A phenylalanine on a helix lay at the centre of the site where a nanobody was modelled against phosphoglycolate phosphatase from Bacillales. All structures here were computed, and every binding outcome was inferred from them without measurement.

Target sequence: MNILWDFDGTLFNTYPAYTDILYEVLGSRVSKEEILSHLKISFTHAVKHFGIDEEQVQRILAKEQDLHPANTPPFPYVENILKFSDINVIMTHKPRKEVVYILDYYGWMKYFKEIVAGDDGYPKKPDPSSYIYLHNKYGVDLVIGDREIDIMPAKVIGIKTCLFQNNTPGADMYLTTYEDFFKNLIEV

Starting nanobody: QVQLVESGGGMVQPGGSLRLSCAASGFPDDQDDMHWVRRAPGKGPEWVSTIWQSHKHSSYADSVEGRFTISRDNAKNTLYLQMNSLKPEDTALYYCAKRGGAGAKMMTLYWGQGTQVTVSS

In silico complex, binder last:
Amino acid sequence: MNILWDFDGTLFNTYPAYTDILYEVLGSRVSKEEILSHLKISFTHAVKHFGIDEEQVQRILAKEQDLHPANTPPFPYVENILKFSDINVIMTHKPRKEVVYILDYYGWMKYFKEIVAGDDGYPKKPDPSSYIYLHNKYGVDLVIGDREIDIMPAKVIGIKTCLFQNNTPGADMYLTTYEDFFKNLIEV
Amino acid sequence: QVQLVESGGGMVQPGGSLRLSCAASGFPDDQDDMHWVRRAPGKGPEWVSTIWQSHKHSSYADSVEGRFTISRDNAKNTLYLQMNSLKPEDTALYYCAKRGGAGAKMMTLYWGQGTQVTVSS
């Protein structure tokens, strides 16, 4: 089985750390739950919604660059899926240096055949160009992401989809925890 | 008709060894990955190990790594699991599993009836 993965909120539990950064920059005026809900839409949306100015944006980005990988751990049980899979690839808007930094810290570079990062020059999701590239090269069987924009390119090209910790209709599979992945593969 | 038949289960004391076997038949040749999955009492399926014969690779869940060895005899179309240093938490129904080819969902695992392994004093 060959899997295409999103990174943030899918492989690595990065949103708690991002939420804490925004909470600090906003001066604790907005609840962490509210910040998270808007971050899950997009960073650009959250910036607009909370009225975050350019100086605050630069502070946020600087704090994100300083995050230690131990503060952005992988989701439990996901490593078993990586070990089960024949080929794993990443497509993410995250910069390559940040992806590699986290993967290197956990010793997980070995699991990924290829990484398409945010600075590789592909159009952003939901444009299917990066997914078409990876699918043509590796034969992707399943796309896993935490947001609708992660699965939309896969639906365009006919690849099976999984939403992680997102109940929005339109995916072939839904997971709250990766412990349940193998239960979803058993069918007669 | 695809078929998987597990055997070699039994009762063993902690620290003991068992060798499980799985005879596979009726599968297309286009997918060469085979798996062991186990089901402890009151729990869902747990992945144990995978082998890719064409790549000569194997992988293991952390709970069994260093104690279990997956292997395959392609001439006999038989999968094996050598289980050493068995613990009470290894008590489960053990299944071999293989992806279906044409006429099955690509994410679907076929599995057999299983073979019971019981580790107790």

Residues are numbered sequentially along each chain, without an antibody numbering scheme. The phenylalanine, target Phe84, initially lay against the binder's His35, Trp47, Trp52 and Leu109. Its neighbour Lys83 made polar contacts with CDR2 and the framework, while CDR3 reached target Met1, Asp141 and the C-terminal stretch. Each variant was compared with its parent sequence, the best design up to that point.

## Variant 1: W52P and T108I

Trp52 in CDR2 rested against target Phe84, Ser85 and Asp86, and Thr108 in CDR3 against target Glu187. With proline and isoleucine in their places, the nanobody was predicted to bind far more weakly. No reliable complex emerged. Proline may have distorted CDR2, but neither swap was tested alone.

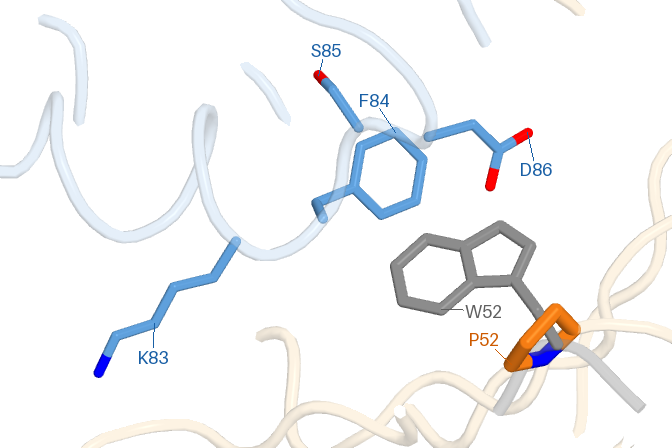
W52P beside target Lys83, Phe84, Ser85 and Asp86, with the old side chain gray, the new one orange and target residues blue. Throughout, dashed lines are the polar contacts of just the one model drawn; the text counts only contacts that most of the models share.

## Variant 2: W52K and M107I

Lysine next replaced Trp52, while isoleucine replaced CDR3's Met107, which touched target Met1, Leu142, Lys160 and Leu185. This variant was predicted to bind more tightly and became the parent sequence. Lys52 hydrogen-bonded to the backbone of target Ser85, and Ile107 lay against target Met1, Asp141 and Lys160. Binder Asp33 also came near the like-charged target Asp86. A polar residue at 52 may have suited this polar loop, although the credit could belong to either swap.

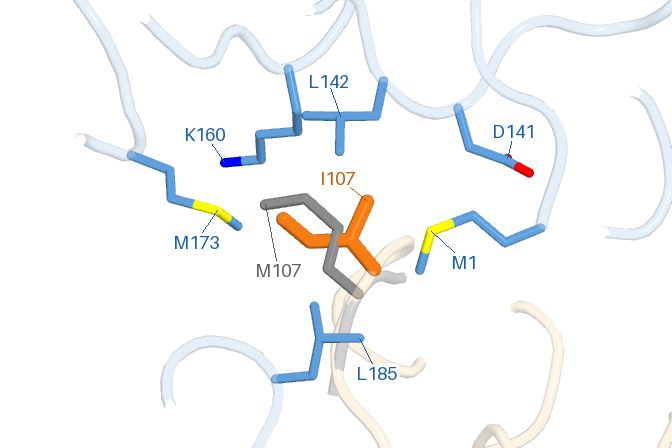
M107I among target Met1, Asp141, Leu142, Lys160 and Leu185.

## Variant 3: G101K

Gly101 in CDR3 had no lasting contact with the target. Swapping it for lysine was predicted to be harmful. The lysine found no partner either, while binder Ile107 gained target Leu185 and binder Thr108 lost target Glu187. The loop may have depended on glycine's flexibility.

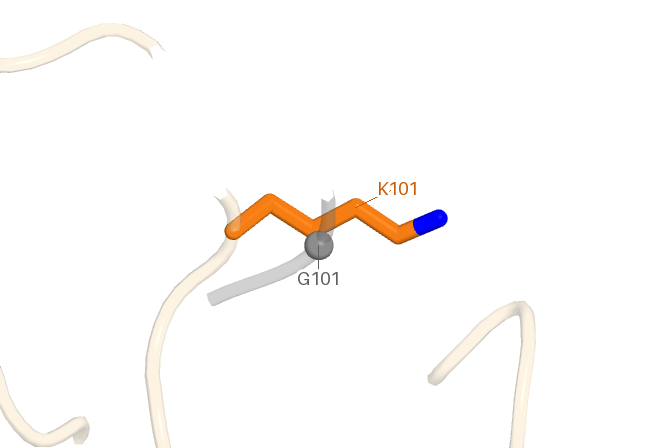
G101K, with no target residue near enough to be drawn.

## Variant 4: I107V and T108D

Valine shortened binder Ile107, which touched target Met1, Asp141 and Lys160, and aspartate replaced Thr108 beside target Glu187. The pair was predicted to weaken binding. Val107 touched target Val188 instead, and Asp108 made no stable contact. Binder Leu109 lost target Phe84 and its backbone hydrogen bonds to target Leu185 and Glu187. Reduced packing or repulsion between the acids could have displaced CDR3.

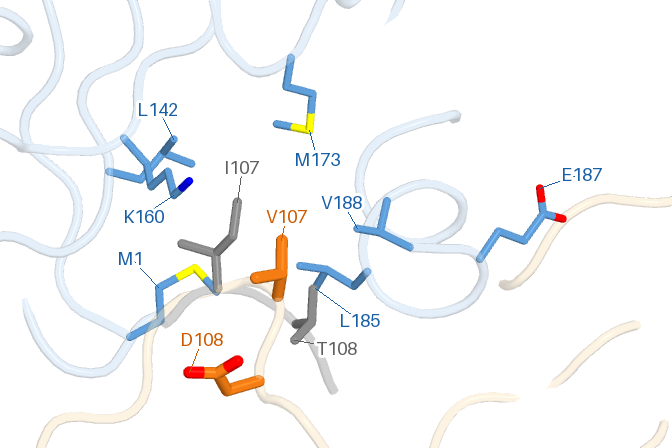
I107V and T108D near target Met1, Lys160, Leu185, Glu187 and Val188.

## Variant 5: D33N and R99Q

Neutral amides replaced Asp33 in CDR1, near target Asp86, and Arg99 in CDR3, which formed a salt bridge with target Asp141. Together the swaps were predicted to be harmless but brought no gain, so the parent sequence stayed. Asn33 only grazed Asp86, while Gln99 lay against target Met1 and hydrogen-bonded to its backbone. That bond and the relief of repulsion may have offset the lost salt bridge.

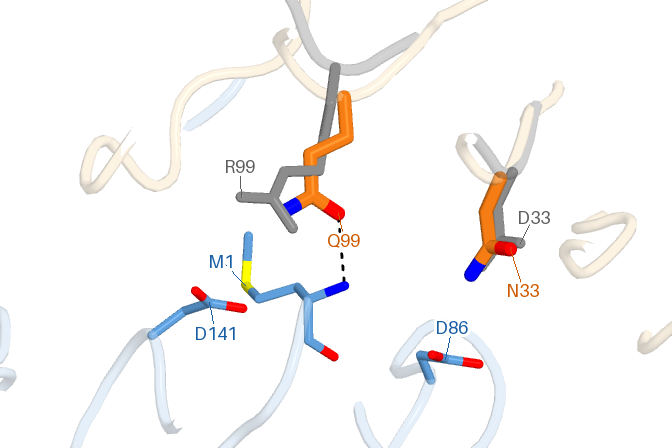
R99Q and D33N with target Met1, Asp86 and Asp141.

## Variant 6: T50I

Thr50 in CDR2 made only glancing contact with target Phe84. Isoleucine there was predicted to be very harmful, and the complex could not be modelled with confidence. The added bulk or the missing hydroxyl may have disturbed the binder surface that received Phe84.

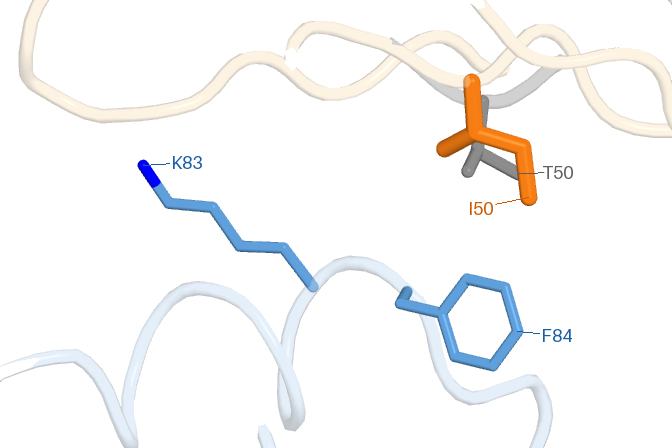
T50I beside target Lys83 and Phe84.

## Variant 7: G103K

Lysine replaced Gly103, another CDR3 glycine without a steady partner. The variant was predicted to bind about as well as the parent sequence and was not retained. Lys103 also formed no lasting contact, suggesting that this position had room for a side chain but little to offer it.

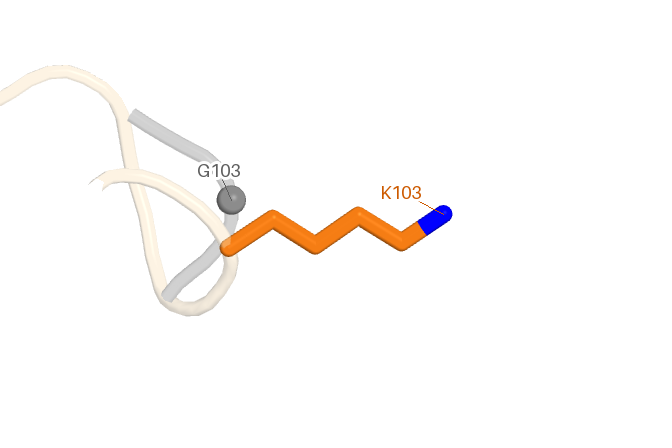
G103K, with no target residue within drawing range.

## Variant 8: D33Y

Binder Asp33, still close to target Asp86, became tyrosine. Binding was predicted to be much weaker. Tyr33 rested against Asp86, but the binder lost the hydrogen bonds from Lys52 to target Ser85 and from Leu109 to target Glu187. New contacts elsewhere, including a salt bridge from binder Glu65 to target Lys83, apparently failed to compensate. The ring was probably too large for this edge of the interface.

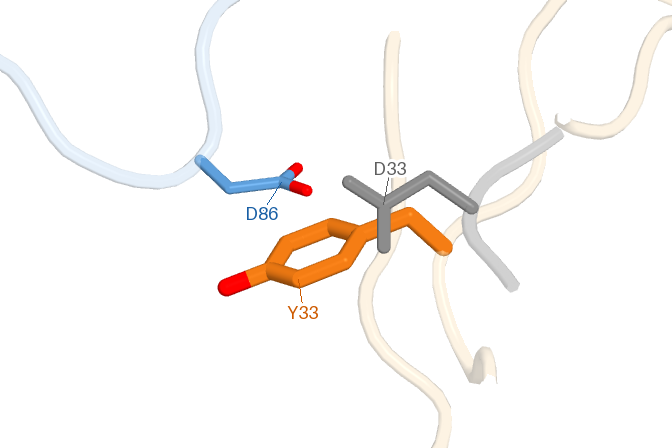
D33Y next to target Asp86.

## Variant 9: Y110F

This swap removed the hydroxyl from Tyr110, a CDR3 residue touching target Glu187. It was predicted to be harmless, without enough benefit to change the parent sequence. Phe110 had no stable target contact, while framework Pro45 gained one with target Ile186. The tyrosine's contact therefore seemed dispensable.

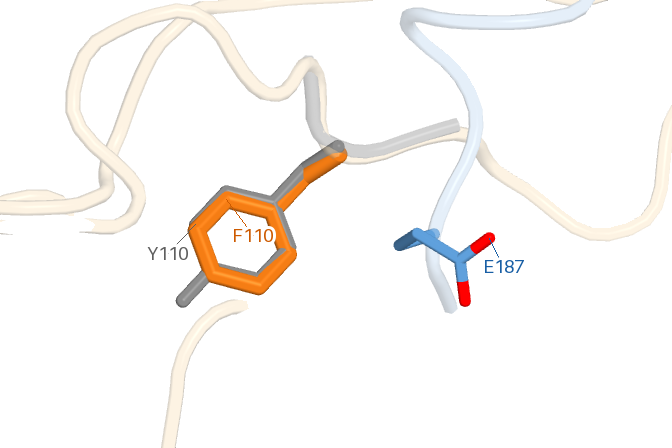
Y110F near target Glu187.

## Variant 10: T50V

Binder Thr50, at the fringe of target Phe84, was swapped for valine, which has nearly the same shape with a methyl in place of the hydroxyl. The variant was predicted to bind far more weakly. Val50 brushed target Lys83, and binder Ser59 lost its hydrogen bond to that residue's backbone. Taken with T50I, this suggested that the hydroxyl mattered, perhaps by organising CDR2.

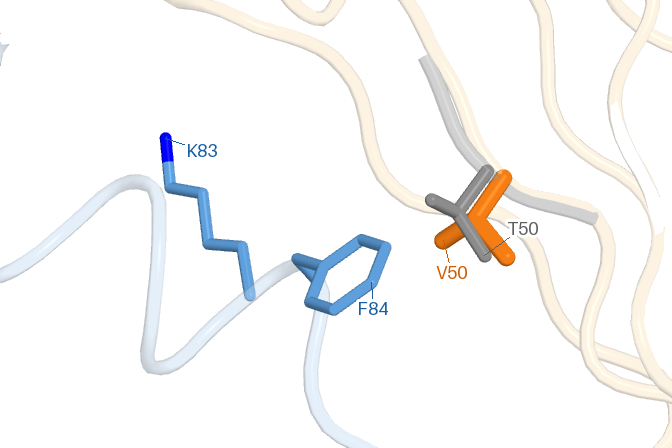
T50V with target Lys83 and Phe84.

## Variant 11: D33Y and K105R

Tyrosine again replaced Asp33 opposite target Asp86, and arginine replaced CDR3's Lys105, which lightly touched target Glu187. The combination was predicted to be very harmful. Tyr33 now hydrogen-bonded to Asp86 as well as leaning on it, and Arg105 had no steady partner. Binder Lys52 again lost its bond to target Ser85. Tyrosine alone had produced a similar result, making it the likelier cause.

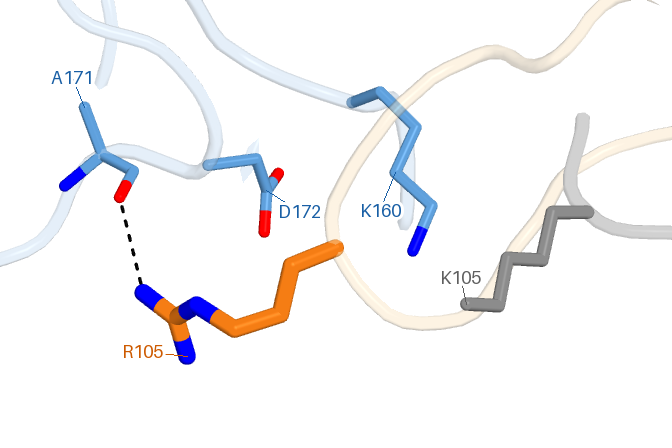
K105R near target Lys160, Ala171 and Asp172, with the old binder laid onto the new pose.

## Variant 12: K52H and T108R

Histidine replaced Lys52, bonded to the backbone of target Ser85, and arginine replaced Thr108, against target Glu187. Predicted to bind more tightly, this variant became the parent sequence. His52 hydrogen-bonded to the backbone of target Lys83, Arg108 kept the Glu187 contact, and binder Pro45 met target Ile186. A compact polar ring and a positive charge near an acid were both plausible advantages, although no salt bridge appeared at 108 and the effects were not separated.

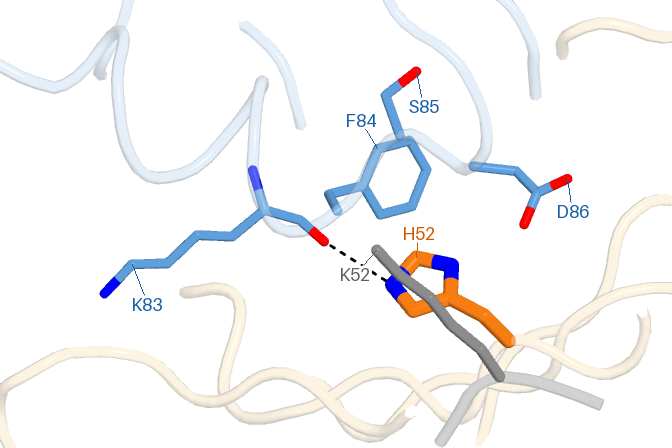
K52H beside target Lys83, Phe84, Ser85 and Asp86.

## Variant 13: T50W and R99N

Binder Thr50, just reaching target Phe84, became tryptophan, and Arg99, paired with target Asp141, became asparagine. The nanobody was predicted to bind much more weakly, with no dependable placement on the target. Earlier swaps at 50 made tryptophan suspect, but losing the salt bridge may also have contributed.

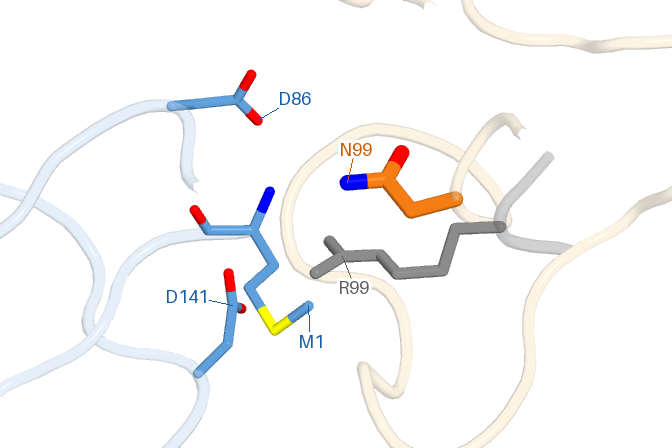
R99N with target Met1, Asp86 and Asp141.

## Variant 14: R99V

Here only binder Arg99, the salt-bridge partner of target Asp141, was changed. Valine was predicted to be very harmful. It touched target Phe84, and other CDR3 contacts shifted: Lys105 and Met106 reached target Lys160 and Val188, while Arg108 and Leu109 both lost target Glu187. Because glutamine had been tolerated alongside D33N, the position appeared to need length and polarity, though not necessarily charge.

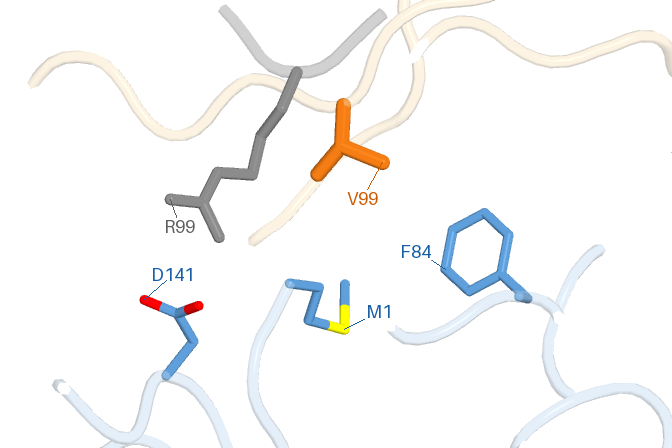
R99V among target Met1, Phe84 and Asp141.

## Variant 15: D33S

Serine replaced binder Asp33, whose carboxylate faced that of target Asp86. The swap was predicted to be helpful and entered the parent sequence. Ser33 hydrogen-bonded to Asp86. The likely explanation was that a small hydroxyl side chain turned repulsion into attraction without the bulk of tyrosine.

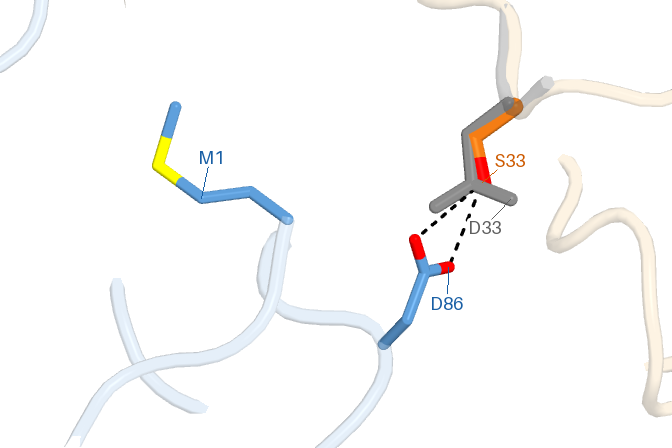
D33S near target Met1 and Asp86.

## Variant 16: R108E and L109W

Glutamate replaced binder Arg108, which skimmed target Leu185 and Glu187. Tryptophan replaced Leu109, which nestled against target Phe84, Leu185 and Ile186 and shared a backbone hydrogen bond with Leu185. The variant was predicted to bind more weakly. Glu108 had no lasting contact, and Trp109 kept Phe84 and Leu185 but lost Ile186 and the backbone bond. Charge repulsion, an oversized ring or both may have been responsible.

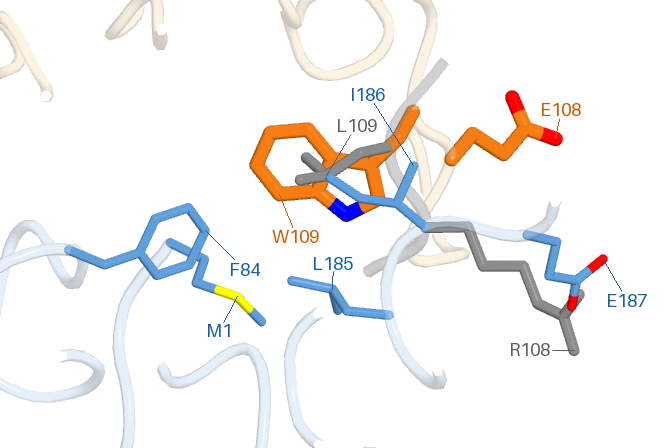
L109W and R108E beside target Phe84, Leu185, Ile186 and Glu187.

## Variant 17: S33N and Y110N

Asparagine replaced both binder Ser33, bonded to target Asp86, and Tyr110, which by now had no steady target contact. The pair was predicted to be harmful. Asn33 kept the hydrogen bond and Asn110 grazed target Glu187, but binder Ile107 lost target Lys160 and binder Leu109 lost target Ile186. The contacts did not reveal which swap loosened this packing.

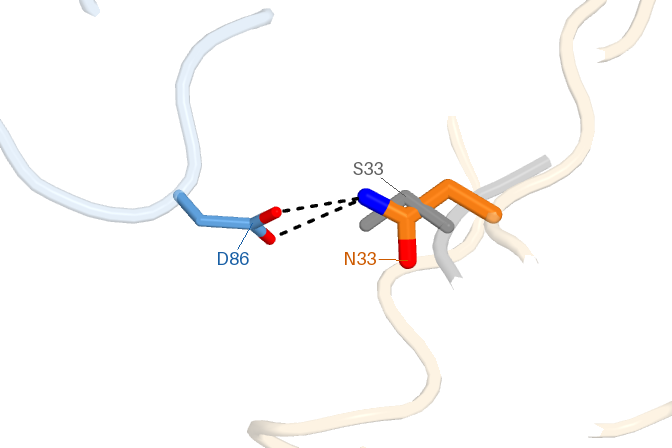
S33N next to target Asp86.

## What the predictions favored

The best design was variant 15, which differed from the start by D33S, W52H, M107I and T108R. It was predicted to bind far more tightly than the starting nanobody, with a confidently modelled interface.

Final sequence: QVQLVESGGGMVQPGGSLRLSCAASGFPDDQDSMHWVRRAPGKGPEWVSTIHQSHKHSSYADSVEGRFTISRDNAKNTLYLQMNSLKPEDTALYYCAKRGGAGAKMIRLYWGQGTQVTVSS

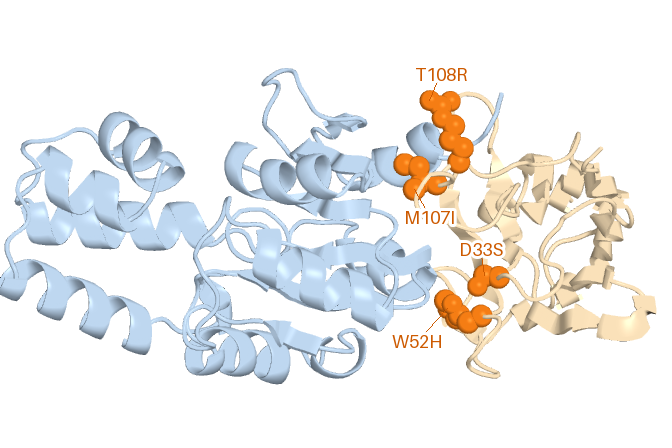
The final complex, with the target pale blue, the binder pale orange and side chains that differ from the start as orange spheres.

The predictions favored a binder that enclosed target Phe84 with His35, Trp47, His52 and Leu109, and covered target Ile186 with Pro45 and Trp111. Binder Ser59, Tyr60 and Asp62 held target Lys83 through hydrogen bonds and a salt bridge. Most of these positions were never varied, so their importance was inferred from contacts. In CDR3, the preferred design used medium-sized aliphatic residues: Ile107 against target Met1, Asp141, Lys160 and Leu185, and Leu109 with its backbone bonded to Leu185.

Around this core, the models preferred polar side chains of matching reach. Binder position 33 suited a small hydrogen-bond donor facing target Asp86, the only gain isolated by a single swap. Histidine at 52 bonded to both Asp86 and the Lys83 backbone of the target, and position 99 suited a long polar residue such as arginine, directed at target Asp141.

The predictions argued against hydrophobic replacements for binder Thr50, tyrosine at 33, valine at 99 and lysine in place of Gly101. Acids at 108, proline at 52 and tryptophan at 109 also appeared unfavorable, though only in paired swaps. Thr50 and Gly101 showed that a residue making little or no target contact could still matter to predicted binding.